# Side-chain swaps in a minibinder against a Bradymonadaceae ferredoxin

The target was a ferredoxin from Bradymonadaceae, or possibly one domain of it. The site combined an exposed loop with a helical stretch near the C-terminus, where acidic side chains lay among nonpolar ones.

Target sequence: MTSIDDSCSTIAENHCANCYSCAATVDGVTGAELCDVPSADGASENGCVDFLTEQCEREARTMQDPFGDLDQCEAALDDETCDGLVEREALDRPSAPERCERFL

Starting minibinder, 94 residues: MAVEIDEREFFKILVQIKRKYREEYREVIRYFRNVFRSGDPDGEYSPEYRRKVNKFRNMAINFFRENNGEDPEEIEELADILVELLLKVLRQQQ

Structure prediction before any mutation:
Amino acid sequence: MTSIDDSCSTIAENHCANCYSCAATVDGVTGAELCDVPSADGASENGCVDFLTEQCEREARTMQDPFGDLDQCEAALDDETCDGLVEREALDRPSAPERCERFL
Amino acid sequence: MAVEIDEREFFKILVQIKRKYREEYREVIRYFRNVFRSGDPDGEYSPEYRRKVNKFRNMAINFFRENNGEDPEEIEELADILVELLLKVLRQQQ
């Protein structure tokens, strides 16, 4: 059985890994910017993960039944691409896929 | 021949312009998004709309001048293409 803490950690790890790997290949962006993490927390990928895990857990714990939404977010992150991250940053949109917006 | 910007390069160019002009760029994006969201067909004829288009165009001209050489005609053509693509994308997102 997956807990909220486990789901949020997985989601945060996947999103931050995508952001920081993408930032390494694209001029003009940082991992923190691509993941909408404050610069202080986003100095490292681990800081990004810690920040987003806590944010996800805080939101998920307010929900009556978060697991369906958490599963949809995780699935959306499996399809996340660097091109998508760059597009959202360029257009000044939320960094995370729509299914993840309340958690990340 | 015609100057073109690949869709993948388009967004990468935008993030580089955003890095250089951060707050000014965000102001322009927010403005256009609000205009297109309103659905007012006359919004694009306003003097403020033209000023914002020119503001973004100037950011693009400066970017291309620094990165694409010295041909003023090519630089302006590239800037005009970038403006057109940005407005098209933002209209599609309303």

All structures and binding outcomes here were computed, and none came from an experiment. At each step, a script made swaps in the parent sequence, meaning the best design up to that point. Target residues are labelled as such, and all others belong to the binder.

## The patch around target Leu91

The first step put leucine in place of Phe11 and methionine in place of Arg33. Phe11, on helix 1, had rested against target Glu87, Ala90 and Leu91, while Arg33, on helix 2, had hydrogen-bonded to the backbone of target Leu91. Computed binding went down, and the parent sequence stayed. Leu11 kept only target Glu87, and Met33 merely grazed the surface. Leucine probably covered less of the patch than the ring had, although the lost hydrogen bond could also have mattered.

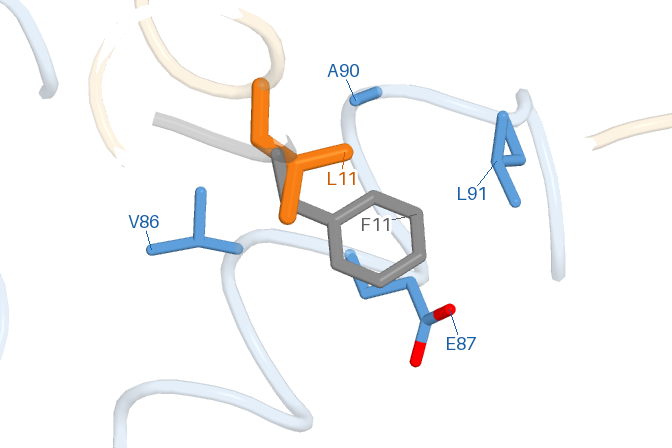
Leucine (orange, new) in place of Phe11 (gray, old), with target Val86, Glu87, Ala90 and Leu91 in blue. In every panel, a dashed line is a polar contact in that particular model; some don't hold up in repeat predictions, and the text doesn't count them.

Methionine in place of Arg33 then came with threonine in place of Leu90, a helix 4 residue at the fringe of target Leu91. This variant scored level with the parent and was not kept. Met33 traded the hydrogen bond for packing against target Leu91, Thr90 stayed peripheral, and Arg30 gained a salt bridge to target Asp92. Since Arg33 was replaceable here, Leu11 became the likelier cause of the earlier drop.

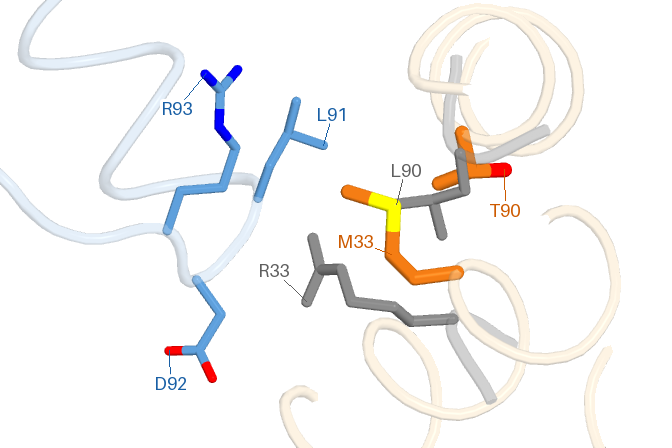
Methionine in place of Arg33 and threonine in place of Leu90, with target Leu91, Asp92 and Arg93.

## Helix 1 and the target loop

Next came proline in place of Arg8, which had formed a salt bridge with target Asp83, and serine in place of Arg19, which had lain against target Gly28. The result was a better predicted binder and became the parent sequence. Both new residues packed against those same partners, and Phe11 gained contact with target Val86. Proline is often tolerated near the start of a helix, and shorter side chains may have let this helix settle more comfortably, but neither swap was tested alone.

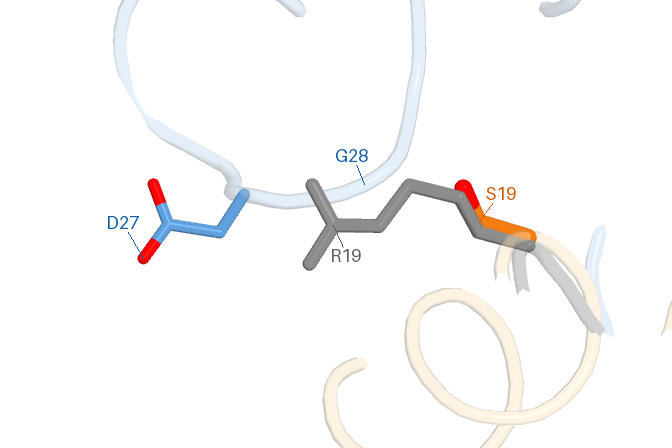
Serine in place of Arg19, beside target Asp27 and Gly28.

The following step put alanine in place of Val15 and isoleucine in place of Leu90. Val15 had sat among target Val29, Val86, Glu89 and Ala90, whereas Leu90 had only brushed target Leu91. Computed binding went up, and both swaps were carried forward with Pro8 and Ser19. Ala15 touched its neighbors only lightly, and Ile90 made no lasting contact. Gln16 now met target Val26 and hydrogen-bonded to the backbone of target Asp27, while Lys18 added packing against target Glu89. A smaller residue at 15 may have let these flanking side chains seat better.

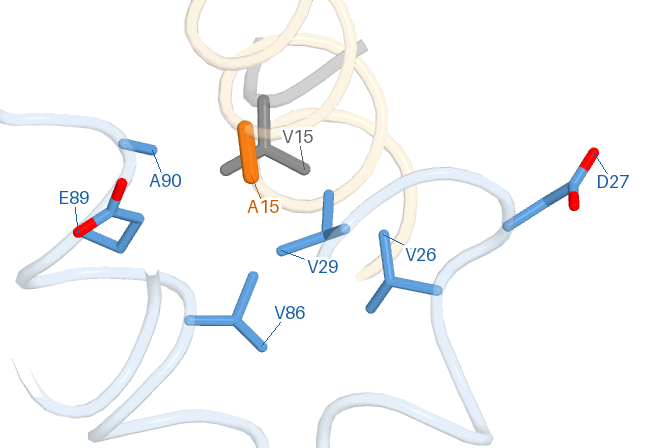
Alanine in place of Val15, with target Val26, Asp27, Val29, Val86, Glu89 and Ala90.

## The rings facing target Ala90

Tyrosine in place of Phe11, the ring over target Glu87, Ala90 and Leu91, was paired with valine in place of Ile29, which had skimmed target Leu91 and Asp92. Computed binding hardly moved, so the parent stayed. Tyr11 kept the ring's partners and Val29 remained marginal, though Val89 lost its contact with target Leu91. The patch apparently had room for a hydroxyl.

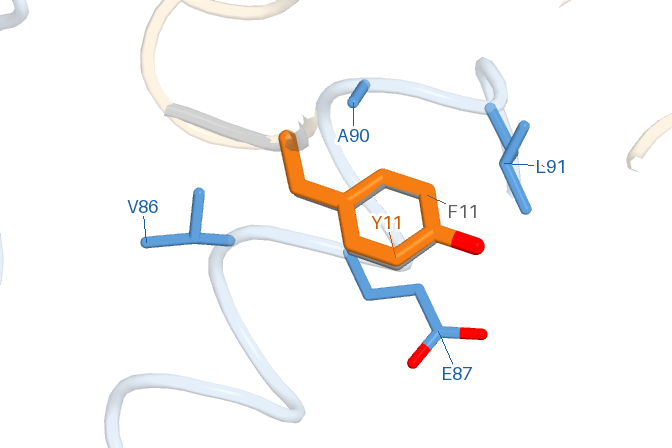
Tyrosine in place of Phe11, with target Val86, Glu87, Ala90 and Leu91.

Tyrosine in place of Phe11 was next combined with leucine in place of Met59, a helix 3 residue with no consistent target partner. The variant was an equivalent predicted binder and was set aside. Tyr11 covered the same patch, and Leu59 stayed out of the interface. Glu7 came near target Glu87, a meeting of like charges that carried no evident net cost.

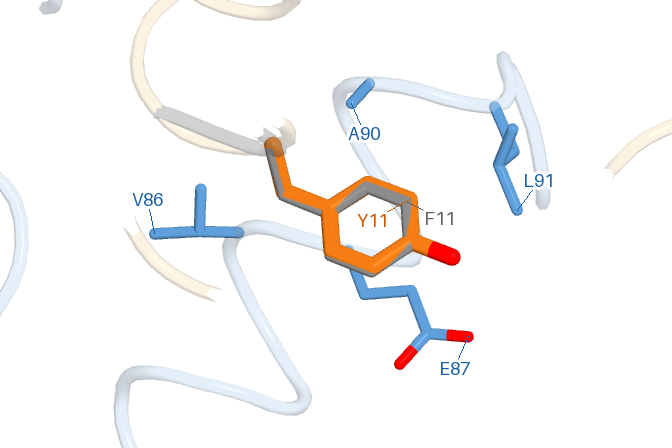
Tyrosine in place of Phe11, facing target Val86, Glu87, Ala90 and Leu91.

Another step joined tyrosine in place of Phe11 to serine in place of Asp42, a loop residue outside the interface. It scored about even with the parent, which was retained. Ser42 found no partner and the ring's contacts held, so removing this negative charge seemed to matter little, even against an acidic site.

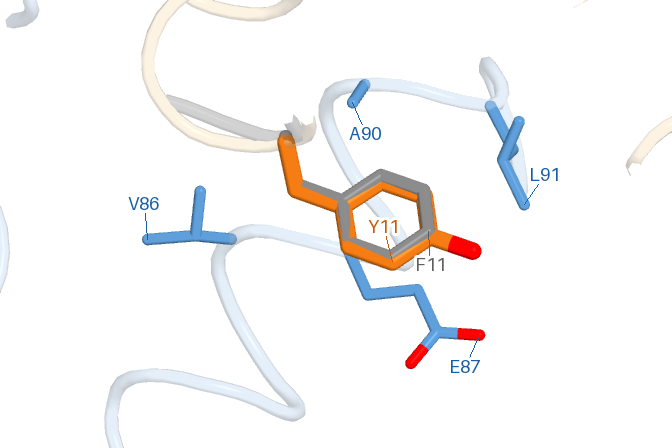
Target Val86, Glu87, Ala90 and Leu91 around tyrosine in place of the binder's Phe11.

Tyrosine in place of Phe11 then came with arginine in place of Gln16, which had touched target Val26 and bonded to the backbone of target Asp27. Computed binding was essentially unchanged, and neither swap was kept. Arg16 preserved those contacts and added a salt bridge to target Asp27, while Arg30 paired with target Asp92. Exposed ion pairs often barely repay the cost of shedding water, which may have been the case here.

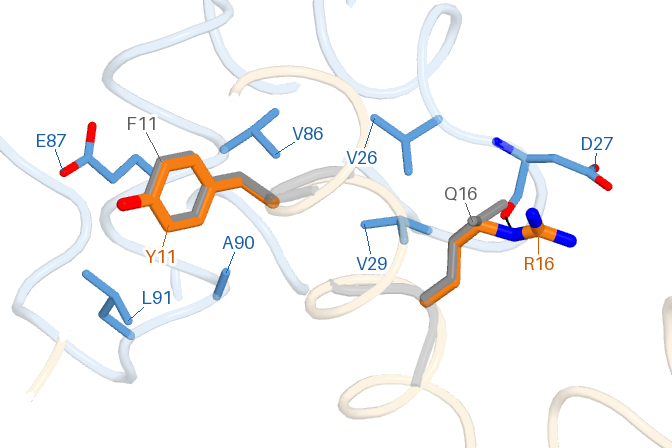
Tyrosine in place of Phe11 and arginine in place of Gln16, with target Val26, Asp27, Glu87, Ala90 and Leu91.

Asparagine in place of Asp40, another loop residue without a regular target contact, also accompanied tyrosine in place of Phe11. The pair was computed to be neutral, leaving the parent as it was. Asn40 stayed unengaged, Tyr11 held the usual patch, and Ile29 reached target Asp92. Across these backgrounds, tyrosine looked interchangeable with phenylalanine.

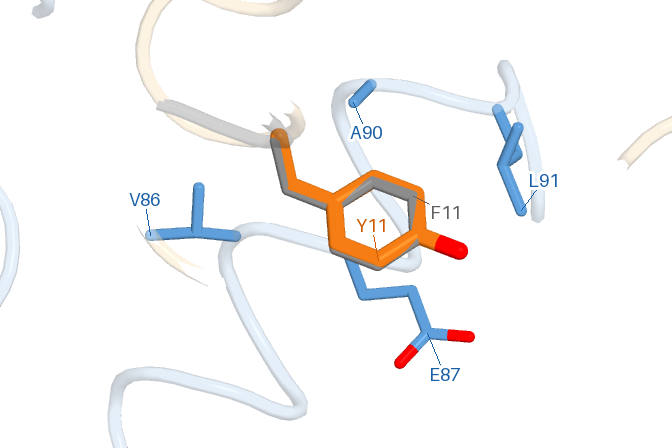
Tyrosine in place of Phe11, beside target Val86, Glu87, Ala90 and Leu91.

The next step put valine in place of Phe11 and aspartate in place of Tyr25. Both rings had lain against target Ala90, and Tyr25, on helix 2, had also hydrogen-bonded to its backbone. The variant was a far poorer predicted binder and was dropped. Val11 reached only target Val86 and Glu87, and Asp25 scarcely met target Ala90. Leu14 lost that alanine too, and Lys18 lost its hydrogen bond and salt bridge to target Glu89. Removing both rings probably uncovered the nonpolar patch, with the new acid adding repulsion.

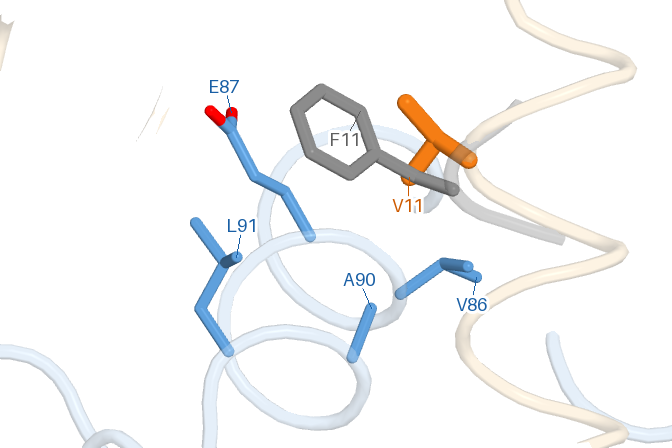
Valine in place of Phe11, with target Val86, Glu87, Ala90 and Leu91.

## Polar contacts along the site

Arginine in place of Gln16, the neighbor of target Val26 and Asp27, was tried with leucine in place of Ile90, which had no stable contact. Computed binding held steady, and the parent stayed. Arg16 again bridged to target Asp27, and Leu90 again brushed target Leu91. Since restoring leucine cost nothing apparent, Ala15 seemed the likelier source of the earlier gain, though it was never isolated.

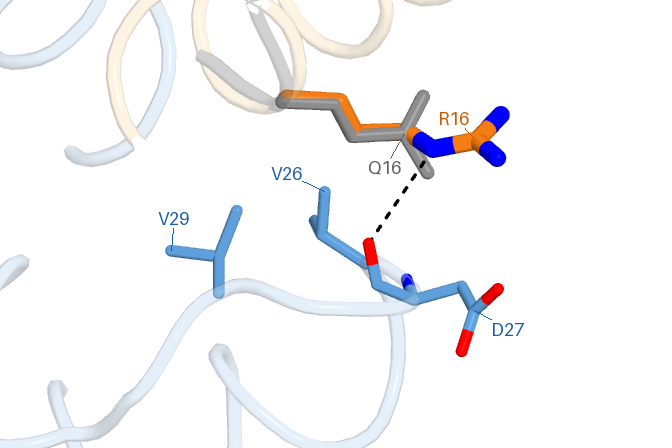
Arginine in place of Gln16, with target Val26, Asp27 and Val29.

Arginine in place of Lys12, which had leaned on target Val26, came with tryptophan in place of Tyr25, the partner of target Ala90. This design scored below the parent and was discarded. Arg12 added hydrogen bonds to target Thr25, packing against target Val86 and a salt bridge to target Asp83. Trp25 kept both the packing and the backbone hydrogen bond. The contacts did not explain the decline.

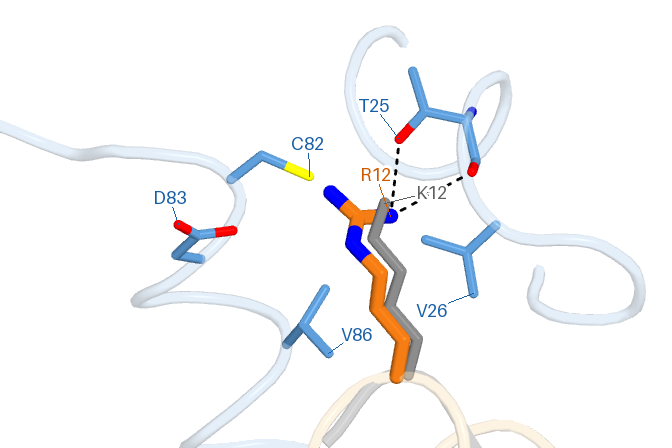
Arginine in place of Lys12, with target Thr25, Val26, Cys82, Asp83 and Val86.

Proline in place of Lys18 was paired with asparagine in place of Gln93. Lys18 had bonded to the backbone of target Glu89 and formed salt bridges with target Glu89 and Asp92, while Gln93 had only skirted target Glu87, Leu91 and Arg93. The pair was computed to be strongly unfavorable and was rejected. The binder could no longer be placed reliably on the target. Proline removed a well-placed charge and, lacking a backbone amide hydrogen, plausibly disrupted helix 1 in a way it had not at position 8.

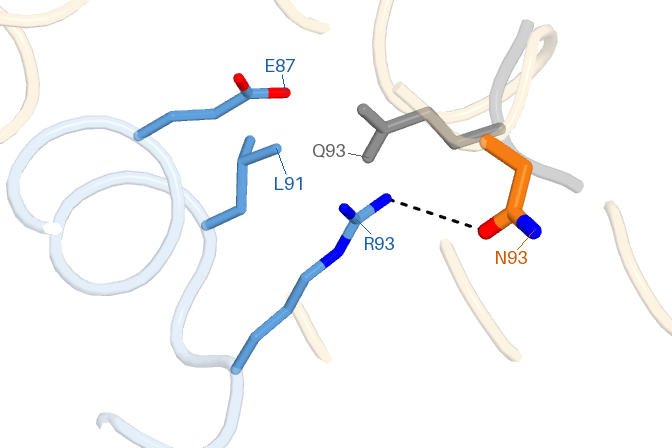
Asparagine in place of Gln93, with target Glu87, Leu91 and Arg93.

## The middle of the binding face

Glycine in place of Ala15, which had lightly touched target Val29, Val86, Glu89 and Ala90, came with tryptophan in place of Tyr25, the ring against target Ala90. Computed binding fell steeply, and the parent was retained. No trustworthy bound arrangement emerged from which to read contacts. Glycine's flexibility may have weakened helix 1, but Trp25 had already appeared in a poorer predicted binder and could have shared the blame.

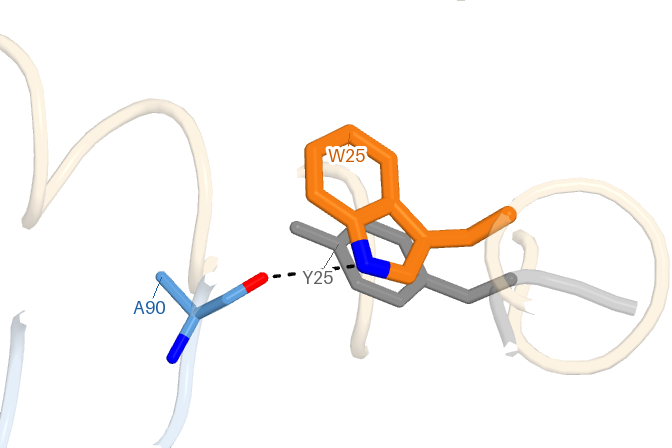
Tryptophan in place of Tyr25, beside target Ala90.

Next came tyrosine in place of Ser19 and valine in place of Leu86. In the parent, Ser19 had hydrogen-bonded to target Glu33 and the backbone of target Gly28, and Leu86 had just reached target Leu91. The variant scored far below the parent and was not kept. Tyr19 contacted target Val29, Glu33 and Glu89, but the salt bridges from Arg22 to target Glu89 and from Arg26 to target Asp92 disappeared. The bulky ring may have displaced helix 2. The binder's Val86, now out of contact, might also have loosened the fold.

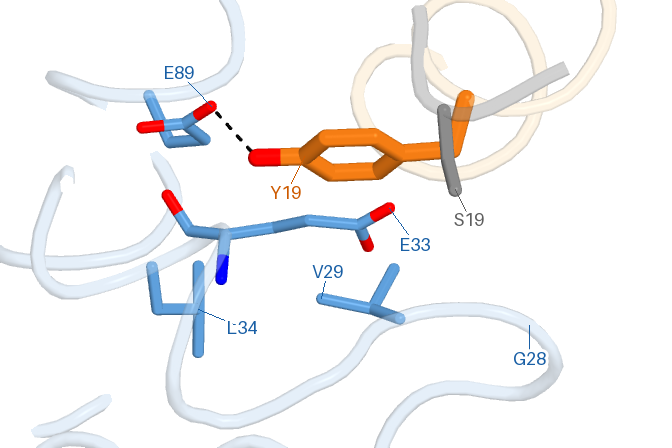
Tyrosine in place of Ser19, with target Gly28, Val29, Glu33, Leu34 and Glu89.

Arginine in place of Phe11 and asparagine in place of Ala15 changed adjacent helical turns, which had faced the target stretch from Val86 to Leu91. The result was a much poorer predicted binder and was dropped. Its position on the target was too uncertain to interpret. Polar groups probably suited the nonpolar center of the site badly, however acidic the surroundings.

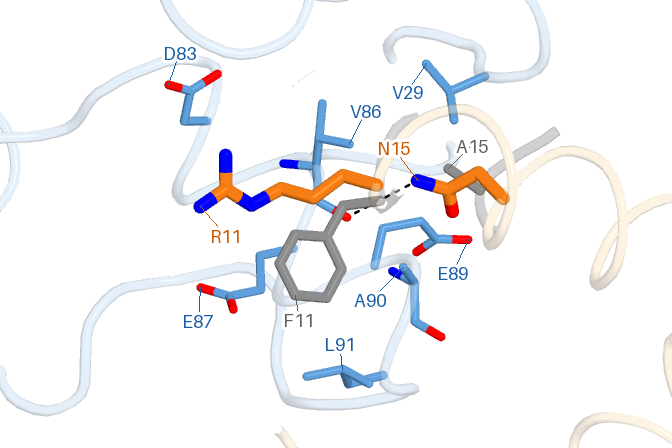
Arginine in place of Phe11 and asparagine in place of Ala15, with target Val29, Val86, Glu87, Glu89, Ala90 and Leu91.

Lysine in place of Phe11 and methionine in place of Tyr25 exchanged both rings that had met target Ala90. Computed binding went down sharply, so the parent stayed. Lys11 formed a salt bridge with target Glu87 but gave up target Ala90 and Leu91, and Met25 had no persistent contact. The new ion pair apparently could not replace the ring packing and the backbone hydrogen bond.

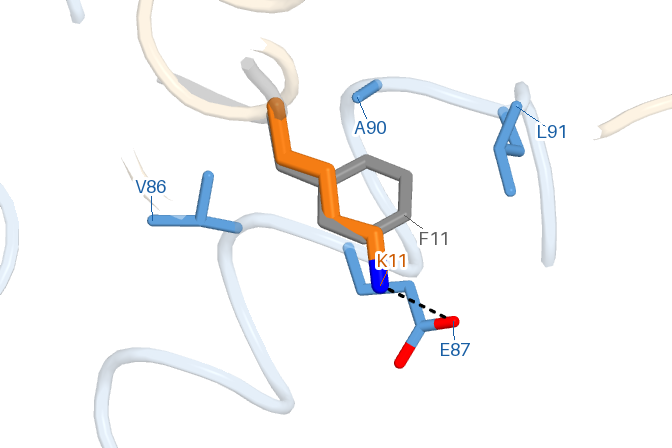
Lysine in place of Phe11, with target Val86, Glu87, Ala90 and Leu91.

Methionine in place of Phe11, over target Glu87, Ala90 and Leu91, was combined with arginine in place of Lys12, beside target Val26. The design scored on a par with the parent and was not adopted. Met11 kept all the ring's partners, and Arg12 added a salt bridge to target Asp83. Position 11 thus seemed to need nonpolar reach more than aromaticity. The tolerance of Arg12 here also pointed toward Trp25 as the liability in their earlier pairing.

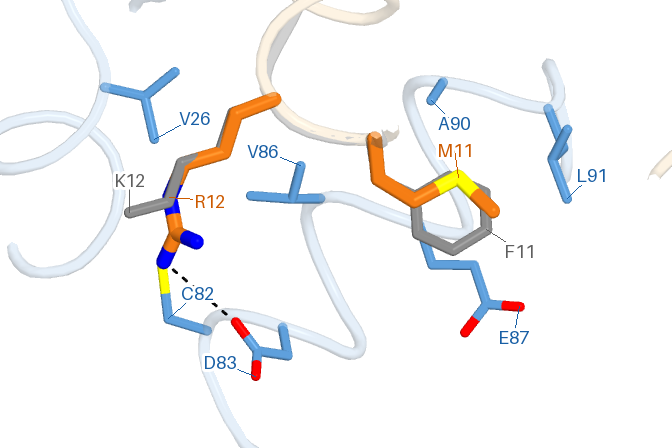
Methionine in place of Phe11 and arginine in place of Lys12, with target Val26, Asp83, Glu87, Ala90 and Leu91.

Glutamine in place of Ala15, which had sat lightly by target Glu89 and Ala90, came with histidine in place of Lys18, the charged partner of target Glu89 and Asp92. The swaps were computed to be highly unfavorable and were not kept. Gln15 bonded to the backbone of target Ala90, while His18 kept the backbone bond to target Glu89 but neither salt bridge. Phe11 lost target Ala90, and Lys12 and Gln16 lost target Val26. The longer glutamine may have pushed helix 1 outward, and histidine, short and mostly uncharged, was probably a weak substitute for lysine.

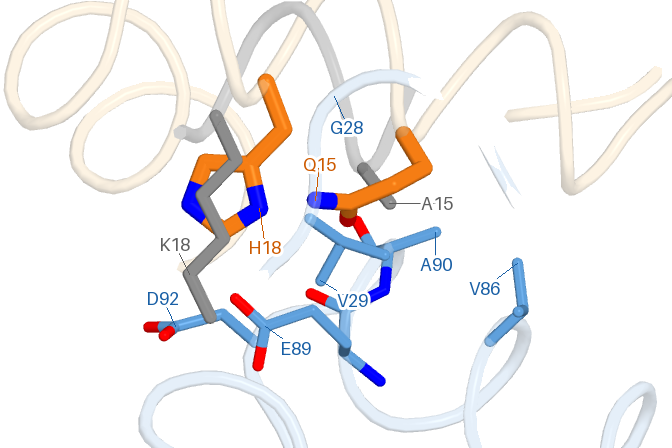
Glutamine in place of Ala15 and histidine in place of Lys18, with target Val29, Val86, Glu89, Ala90 and Asp92.

## The whole interface

The best design carried proline in place of Arg8, alanine in place of Val15, serine in place of Arg19 and isoleucine in place of Leu90. It was a better predicted binder than the start, with a confidently modelled interface.

Final sequence: MAVEIDEPEFFKILAQIKSKYREEYREVIRYFRNVFRSGDPDGEYSPEYRRKVNKFRNMAINFFRENNGEDPEEIEELADILVELLLKVIRQQQ

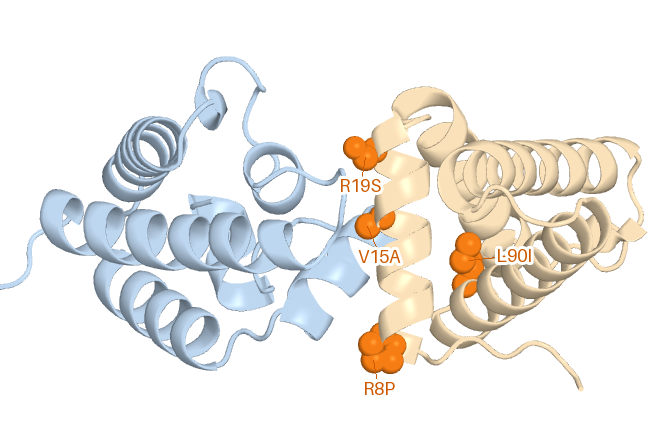
The final complex, with the target pale blue, the binder pale orange and side chains that differ from the start as orange spheres.

The predictions favored nonpolar cover over target Ala90 and Leu91, supplied by Phe11, Leu14, Tyr25 and Val89. Position 11 accepted phenylalanine, tyrosine or methionine, whereas variants with leucine, valine or a positive charge there scored lower. Position 25 did best as tyrosine, which combined packing with a backbone hydrogen bond.

Around that patch, the favored design matched Lys18, Arg22 and Arg26 to the target's Glu33, Glu89 and Asp92, and met the target loop through Lys12, Gln16 and Ser19. Small residues suited the close approach of helix 1, with alanine at 15 and serine at 19.

Because swaps came in pairs, these preferences remained inferences. On that footing, the predictions argued against glycine or larger polar residues at 15, a bulky ring at 19, proline or histidine at 18, and giving up nonpolar cover for charge. Extra salt bridges at the rim brought no computed gain.